The target is a putative steroid delta-isomerase from Nitrospira.

Target sequence: MTSENIPTVVAGYFTAIGEKDPDAWVACFAEQGTSYEPGAPAPLRGHVVLRQFLVEVLGAFEKIAMTQDHVFQSGNRVAVKFTGRGTGKNGRQVLFEGIDVFEINQAGKIQTMWGYWNPAALMAQLQA

Starting minibinder: SSEEELEIDMELIKQYFYSRYEMRLRVLKDKAKREGMSEEEVKREVEKLLKLHEKSVEIFMKAMRQ

The two are predicted to dock like this:
């Protein structure tokens, strides 16, 4: 079976980032949901850690918008090629892209996310 | 063993959060230069970023202690 549309919880994940809403974002995850972020030496597990991570990410941005360019689904796994656009609080414009892979549990929550993108490249744009 | 598979290096985790704090500081310094922020305003904003960083480390450490 091929994917027909982006699952609601995955769409909510990206919408919450663009709306700068960390509470809505963590609500997309299972209570012990886990995110593997590029560059992190350990997984980010649980709503408290996940929420704080997003608060820190958002803290560098005045505006951020996420676009889901391609969505592929196989069973309970969803892969999304995304583009992020933003304005840093310093007025600098950023454009970044990557892939997030989601494992959705039977309750319809994100159990696991694997992020594939380049934090150093994003940071360089914010500091150019 | 599963303990070895889930070994957590506390120093690397602290370094990870510190690098994120450094990035936010660099953004703030660039903003300060672009907008001509006073030294007093910059000091207040740096203190806010430091408190955020300290809270992040505290939250992560508490989550690990279970």

All structures and binding effects here are computed estimates that await experimental testing.

The first variant changed I to V at position 59, in the binder's second helix, and probably left it binding far less tightly. I59 had rested against the target's V48, V49 and Q52. Valine is one carbon shorter and may have covered that patch less well, but the variant could not be placed reliably on the target. The starting design remained the reference.

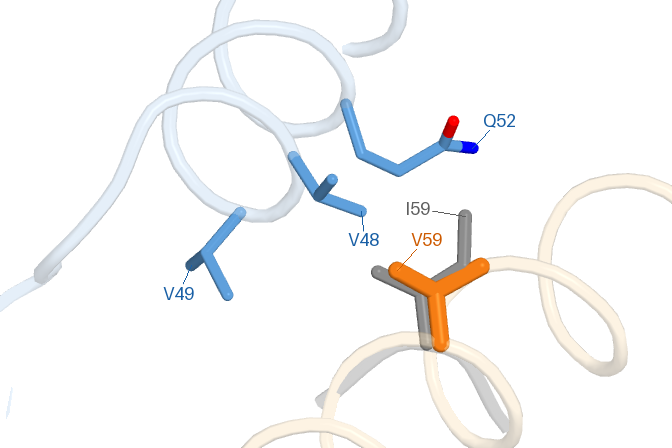
I to V at position 59, overlaid on the earlier pose near target V48, V49 and Q52, with the old side chain gray, the new one orange and target residues blue. In every panel, a dashed line is a polar contact in that particular model; some don't hold up in repeat predictions, and the text doesn't count them.

With Y to F at position 16, in the binder's first helix, predicted binding was weaker than for the reference. Y16 had lain along the target loop of G39, A40 and P41. Phenylalanine lacks only the hydroxyl, which suggests that this group mattered, though no dependable pose emerged to show how.

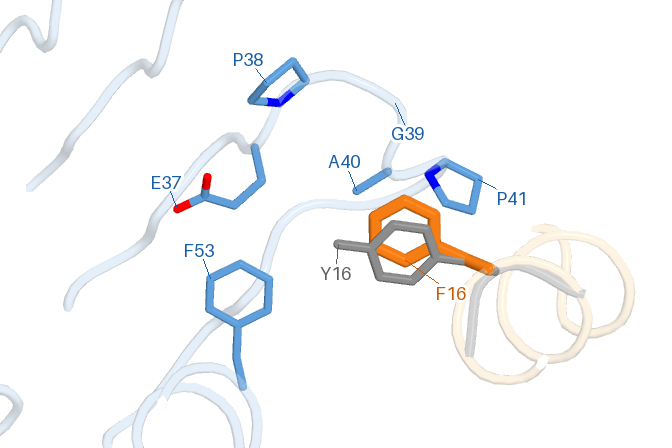
Y to F at position 16, overlaid on the earlier pose beside target G39, A40, P41 and F53.

For F to V at position 60, the prediction was much improved binding. Phenylalanine had touched only target V49, while valine reached Q52 too. Binder Y16 and F17 both gained target F53, and F17 also gained Q52, although some contacts disappeared, including binder R20's salt bridge to target E56. The smaller side chain may have let the helices settle more snugly. This variant became the reference.

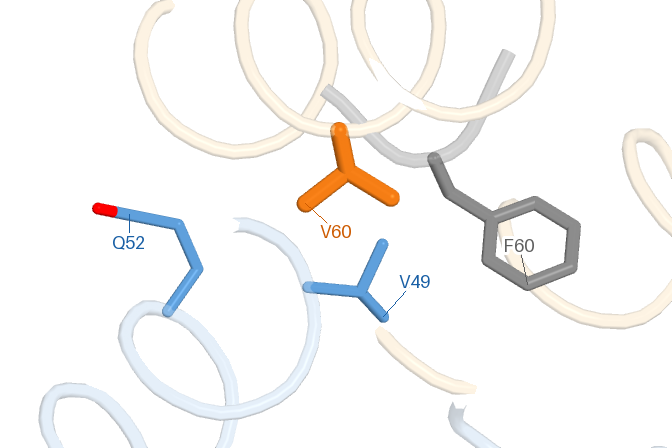
F to V at position 60, with target V49 and Q52.

Modelled binding with I to K at position 59 trailed the reference by a wide margin. Isoleucine had leaned on target Q52, whereas lysine only grazed V48 and Q52. A flexible, charged chain was probably a poor substitute for compact hydrophobic packing.

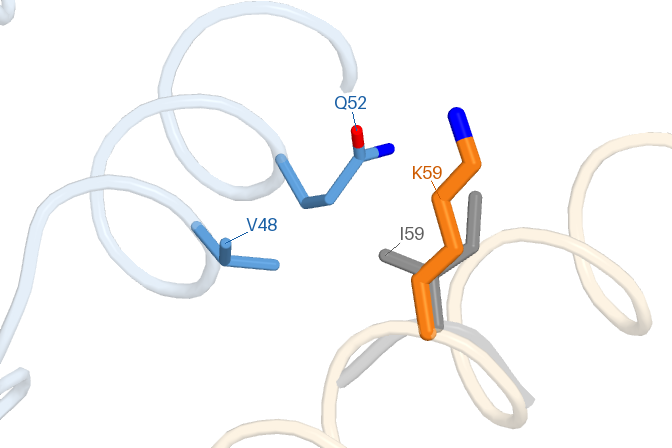
I to K at position 59, with target V48 and Q52.

Binding under L to S at position 52 was predicted to improve. Both side chains only brushed target E56, so the contacts did not explain the gain, though a small polar residue may sit more comfortably beside a carboxylate. S52 joined V60 in the reference.

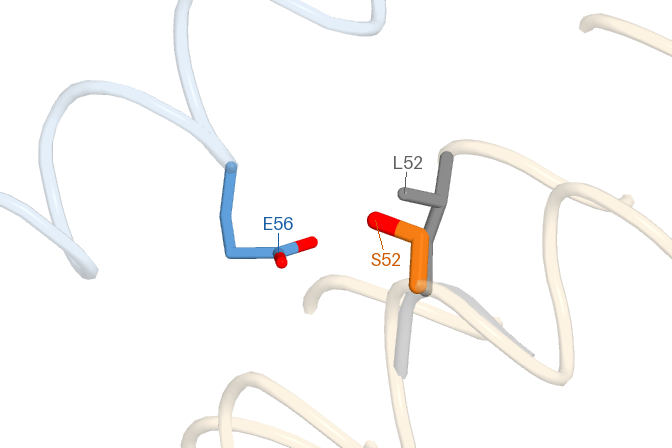
L to S at position 52, with target E56.

Together, R to M at position 24 and K to N at position 31 probably left the binder holding much less tightly. R24 had formed a salt bridge with target E56 and touched G59 and A60, while binder K31 had met target N90. Both positive charges were removed and no trustworthy pose resulted, so neither mutation could be blamed alone.

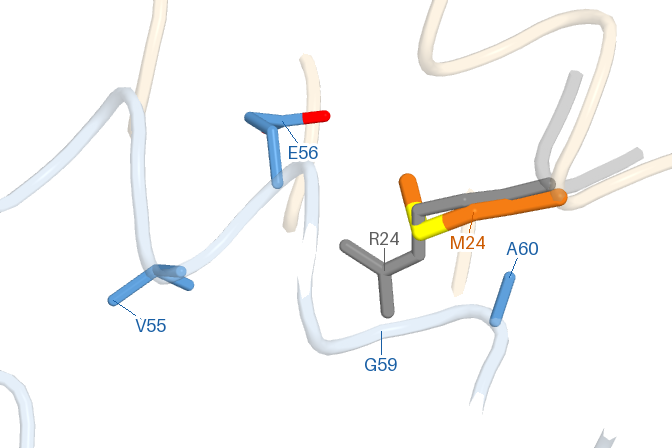
R to M at position 24, with target E56, G59 and A60.

With R to W at position 26 in place, computed binding was far weaker. Arginine had skimmed target M123 and Q127. Tryptophan pressed against Q127, but binder R34 lost its packing against target R92. The bulky ring may have disturbed the fit farther along the helix.

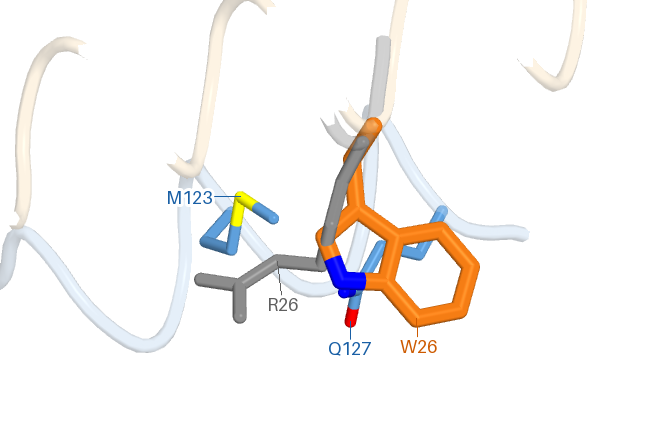
R to W at position 26, with target M123 and Q127.

For Y to M at position 16 paired with R to Y at position 34, the prediction was sharply weakened binding. Methionine kept target A40 and F53 but gave up G39, P41 and L44. Binder R34 had hydrogen bonded to the backbone of target N90, whereas tyrosine found no lasting contact. Either loss could have driven the drop.

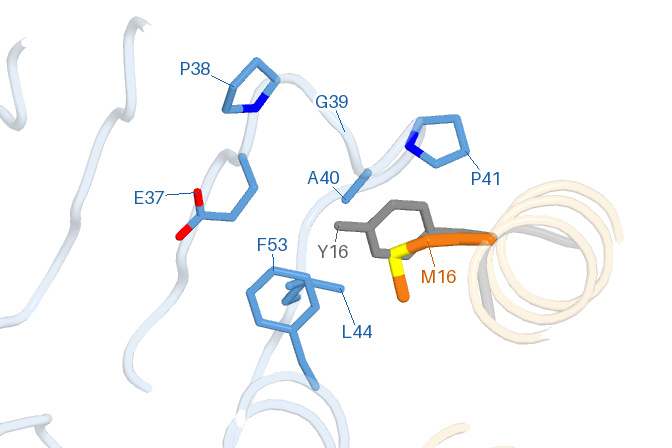
Y to M at position 16, with target G39, A40, P41, L44 and F53.

Expected binding with F to Q at position 17 fell short of the reference. The ring had nestled against target Q52, F53 and E56, while glutamine hardly reached E56. Losing that broad nonpolar surface was the likely cost.

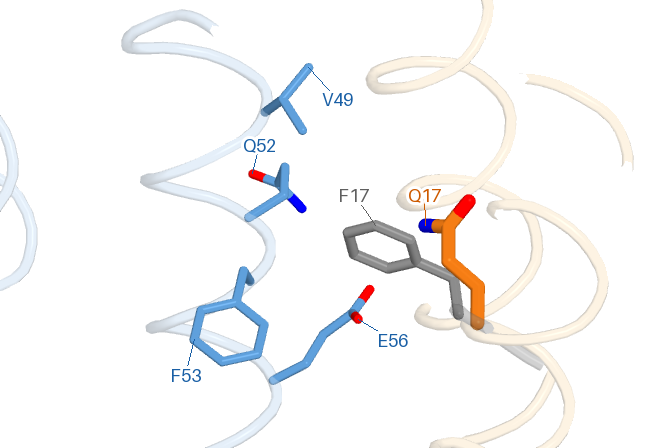
F to Q at position 17, with target Q52, F53 and E56.

Under I to V at position 59, now alongside binder S52 and V60, predicted binding was preserved. Valine made only glancing contact with target V48 and Q52. Isoleucine had by now been packing against Q52 alone, which may explain why shortening it mattered less than in the starting design. The reference kept I59.

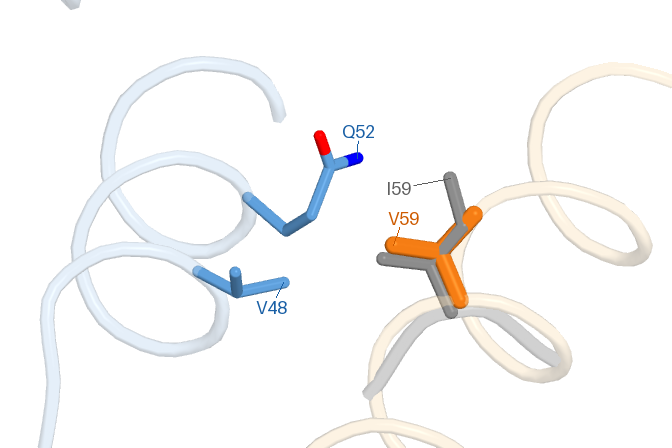
I to V at position 59, with target V48 and Q52.

Combining R to N at position 24 with E to K at position 41 probably left binding about as tight. Asparagine traded the salt bridge for hydrogen bonds to the backbone of target E56 and A60, perhaps a fair exchange. Position 41 had no steady contact either way, and binder D9 lost touch with target A42. Neither mutation was kept.

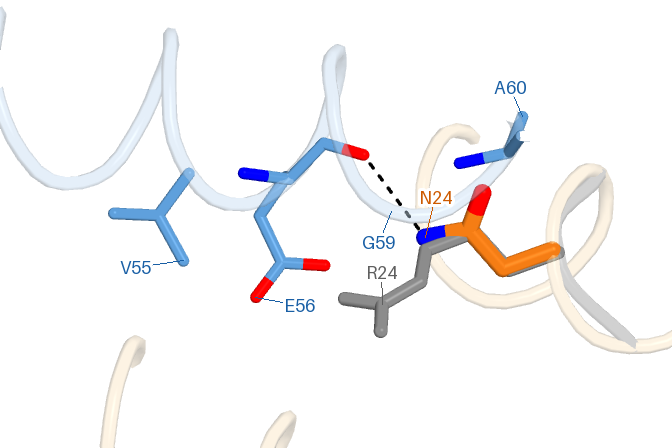
R to N at position 24, with target E56, G59 and A60.

With R to S at position 20, modelled binding was much weaker. Arginine had lain against target E56. The binder now took a different pose, with serine touching target Y116 and hydrogen bonding to the backbone of W117. Serine was possibly too small to support the original arrangement.

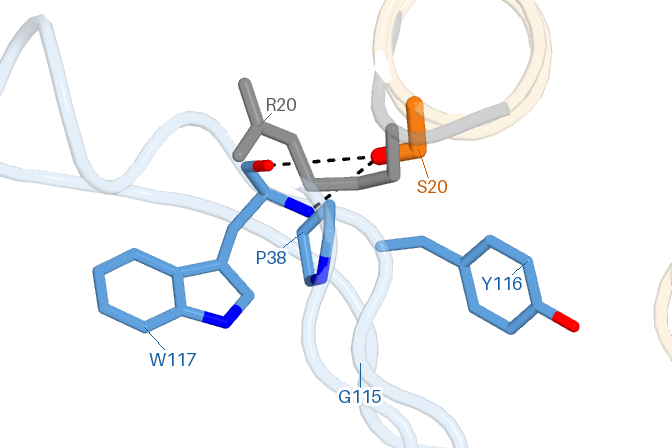
R to S at position 20, with the old binder overlaid on the new pose near target Y116 and W117.

For I to Y at position 59, the computed result was weakened binding. Despite its size, tyrosine only skirted target V48 and Q52, losing isoleucine's closer fit against Q52. Shape seemed to count for more than bulk here.

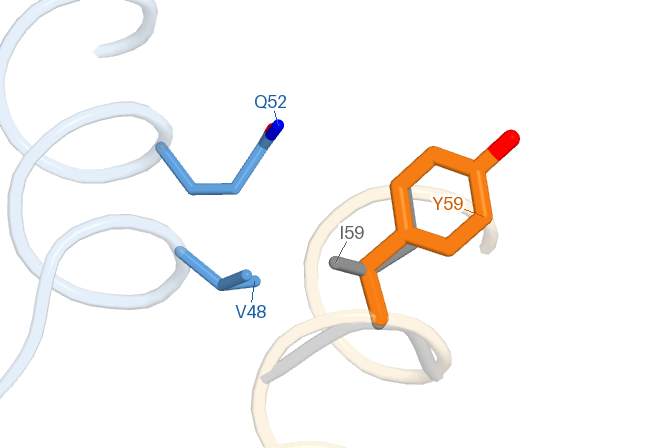
I to Y at position 59, with target V48 and Q52.

The variant with R to A at position 26 and V to S at position 27 lagged far behind the reference in predicted binding. Alanine sat against target Q127. Valine had been tucked against target K89, N90 and L126, but serine scarcely reached the latter two. That lost packing was a plausible cause, although the serine was never tested alone.

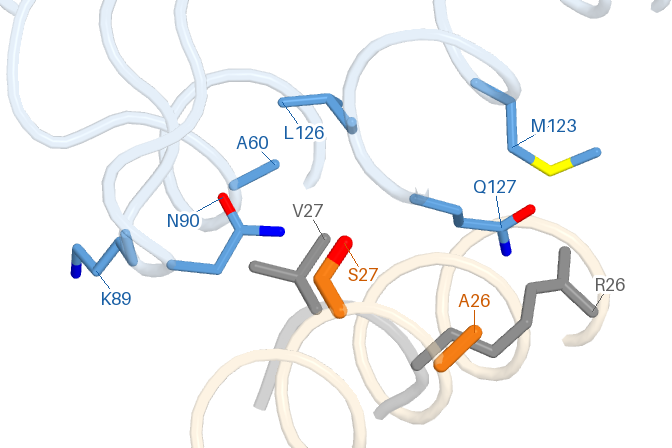
R to A at position 26 and V to S at position 27, with target K89, N90, L126 and Q127.

Binding under E to Q at position 35 was expected to stay about the same. Both residues made only faint contact with target K89, so the negative charge apparently contributed little. The reference kept E35.

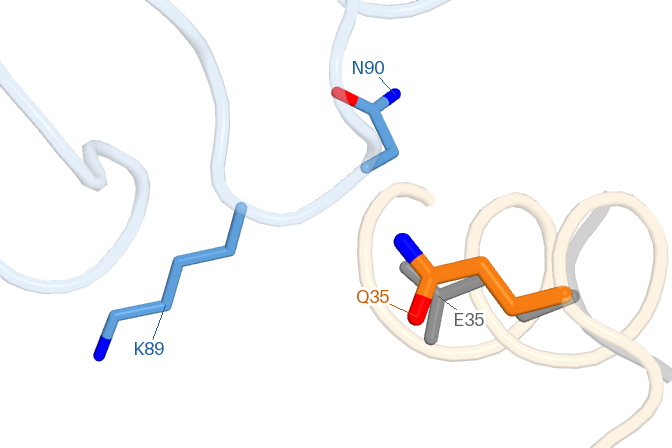
E to Q at position 35, with target K89 and N90.

Changing R to I at position 20 and R to A at position 26 probably left the binder holding more tightly. Where R20 had met only target E56, isoleucine also reached the hydrophobic F53 and V57. Alanine rested on target Q127, and target E56 gained a hydrogen bond from binder S52 and packing from binder S56. Better nonpolar contact may have helped, but the two mutations' contributions could not be separated. Both entered the reference.

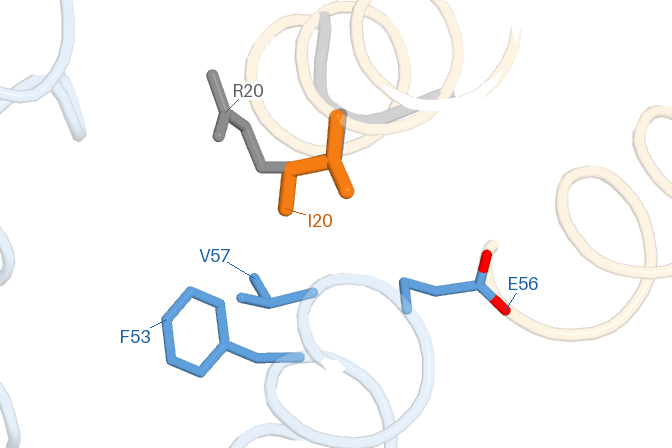
R to I at position 20, with target F53, E56 and V57.

With R to L at position 34 in place, predicted binding was far weaker, and no reliable pose was found. Arginine had hydrogen bonded to the backbone of target N90 and lain against R92 despite their like charges. Leucine's side chain cannot make that bond, which may account for the loss.

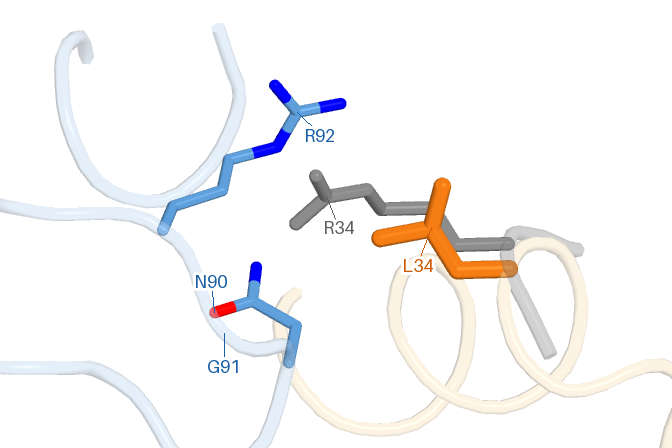
R to L at position 34, overlaid on the earlier pose near target N90, G91 and R92.

The best design overall carried R to I at position 20, R to A at position 26, L to S at position 52 and F to V at position 60. Its interface was modelled with confidence, and its predicted binding was far better than that of the starting design.

Final minibinder: SSEEELEIDMELIKQYFYSIYEMRLAVLKDKAKREGMSEEEVKREVEKLLKSHEKSVEIVMKAMRQ

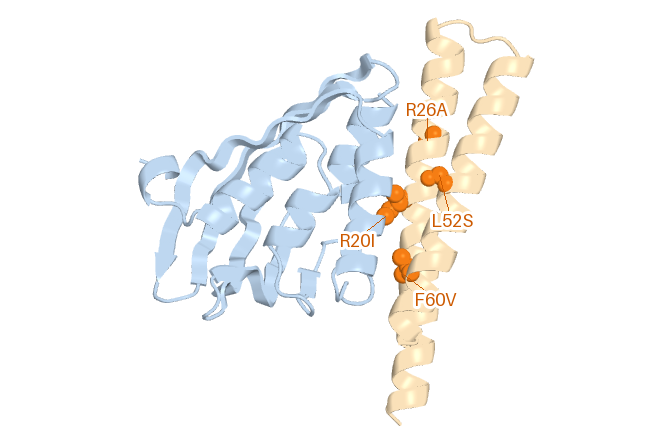
The final complex, with the target pale blue, the binder pale orange and side chains that differ from the start as orange spheres.

The predictions favored a binder whose first helix carried most of the interface. That meant tyrosine at position 16 against the target's G39 to P41 loop, phenylalanine at 17 against target F53, and, as a pair, isoleucine at 20 near target F53 and V57 with alanine at 26. Around target N90, they favored a hydrogen-bonding arginine at 34 and probably a nonpolar valine at 27. Position 24 appeared to accept either arginine or asparagine as a polar partner for target E56. On the second helix, the preferences were a small polar serine at 52, a compact valine at 60 and isoleucine at 59, where valine was tolerated only in the later background.

The predictions argued against lysine or tyrosine at 59, a bulky tryptophan at 26, serine at 20 and leucine at 34, and against giving up the hydroxyl at 16 or the ring at 17.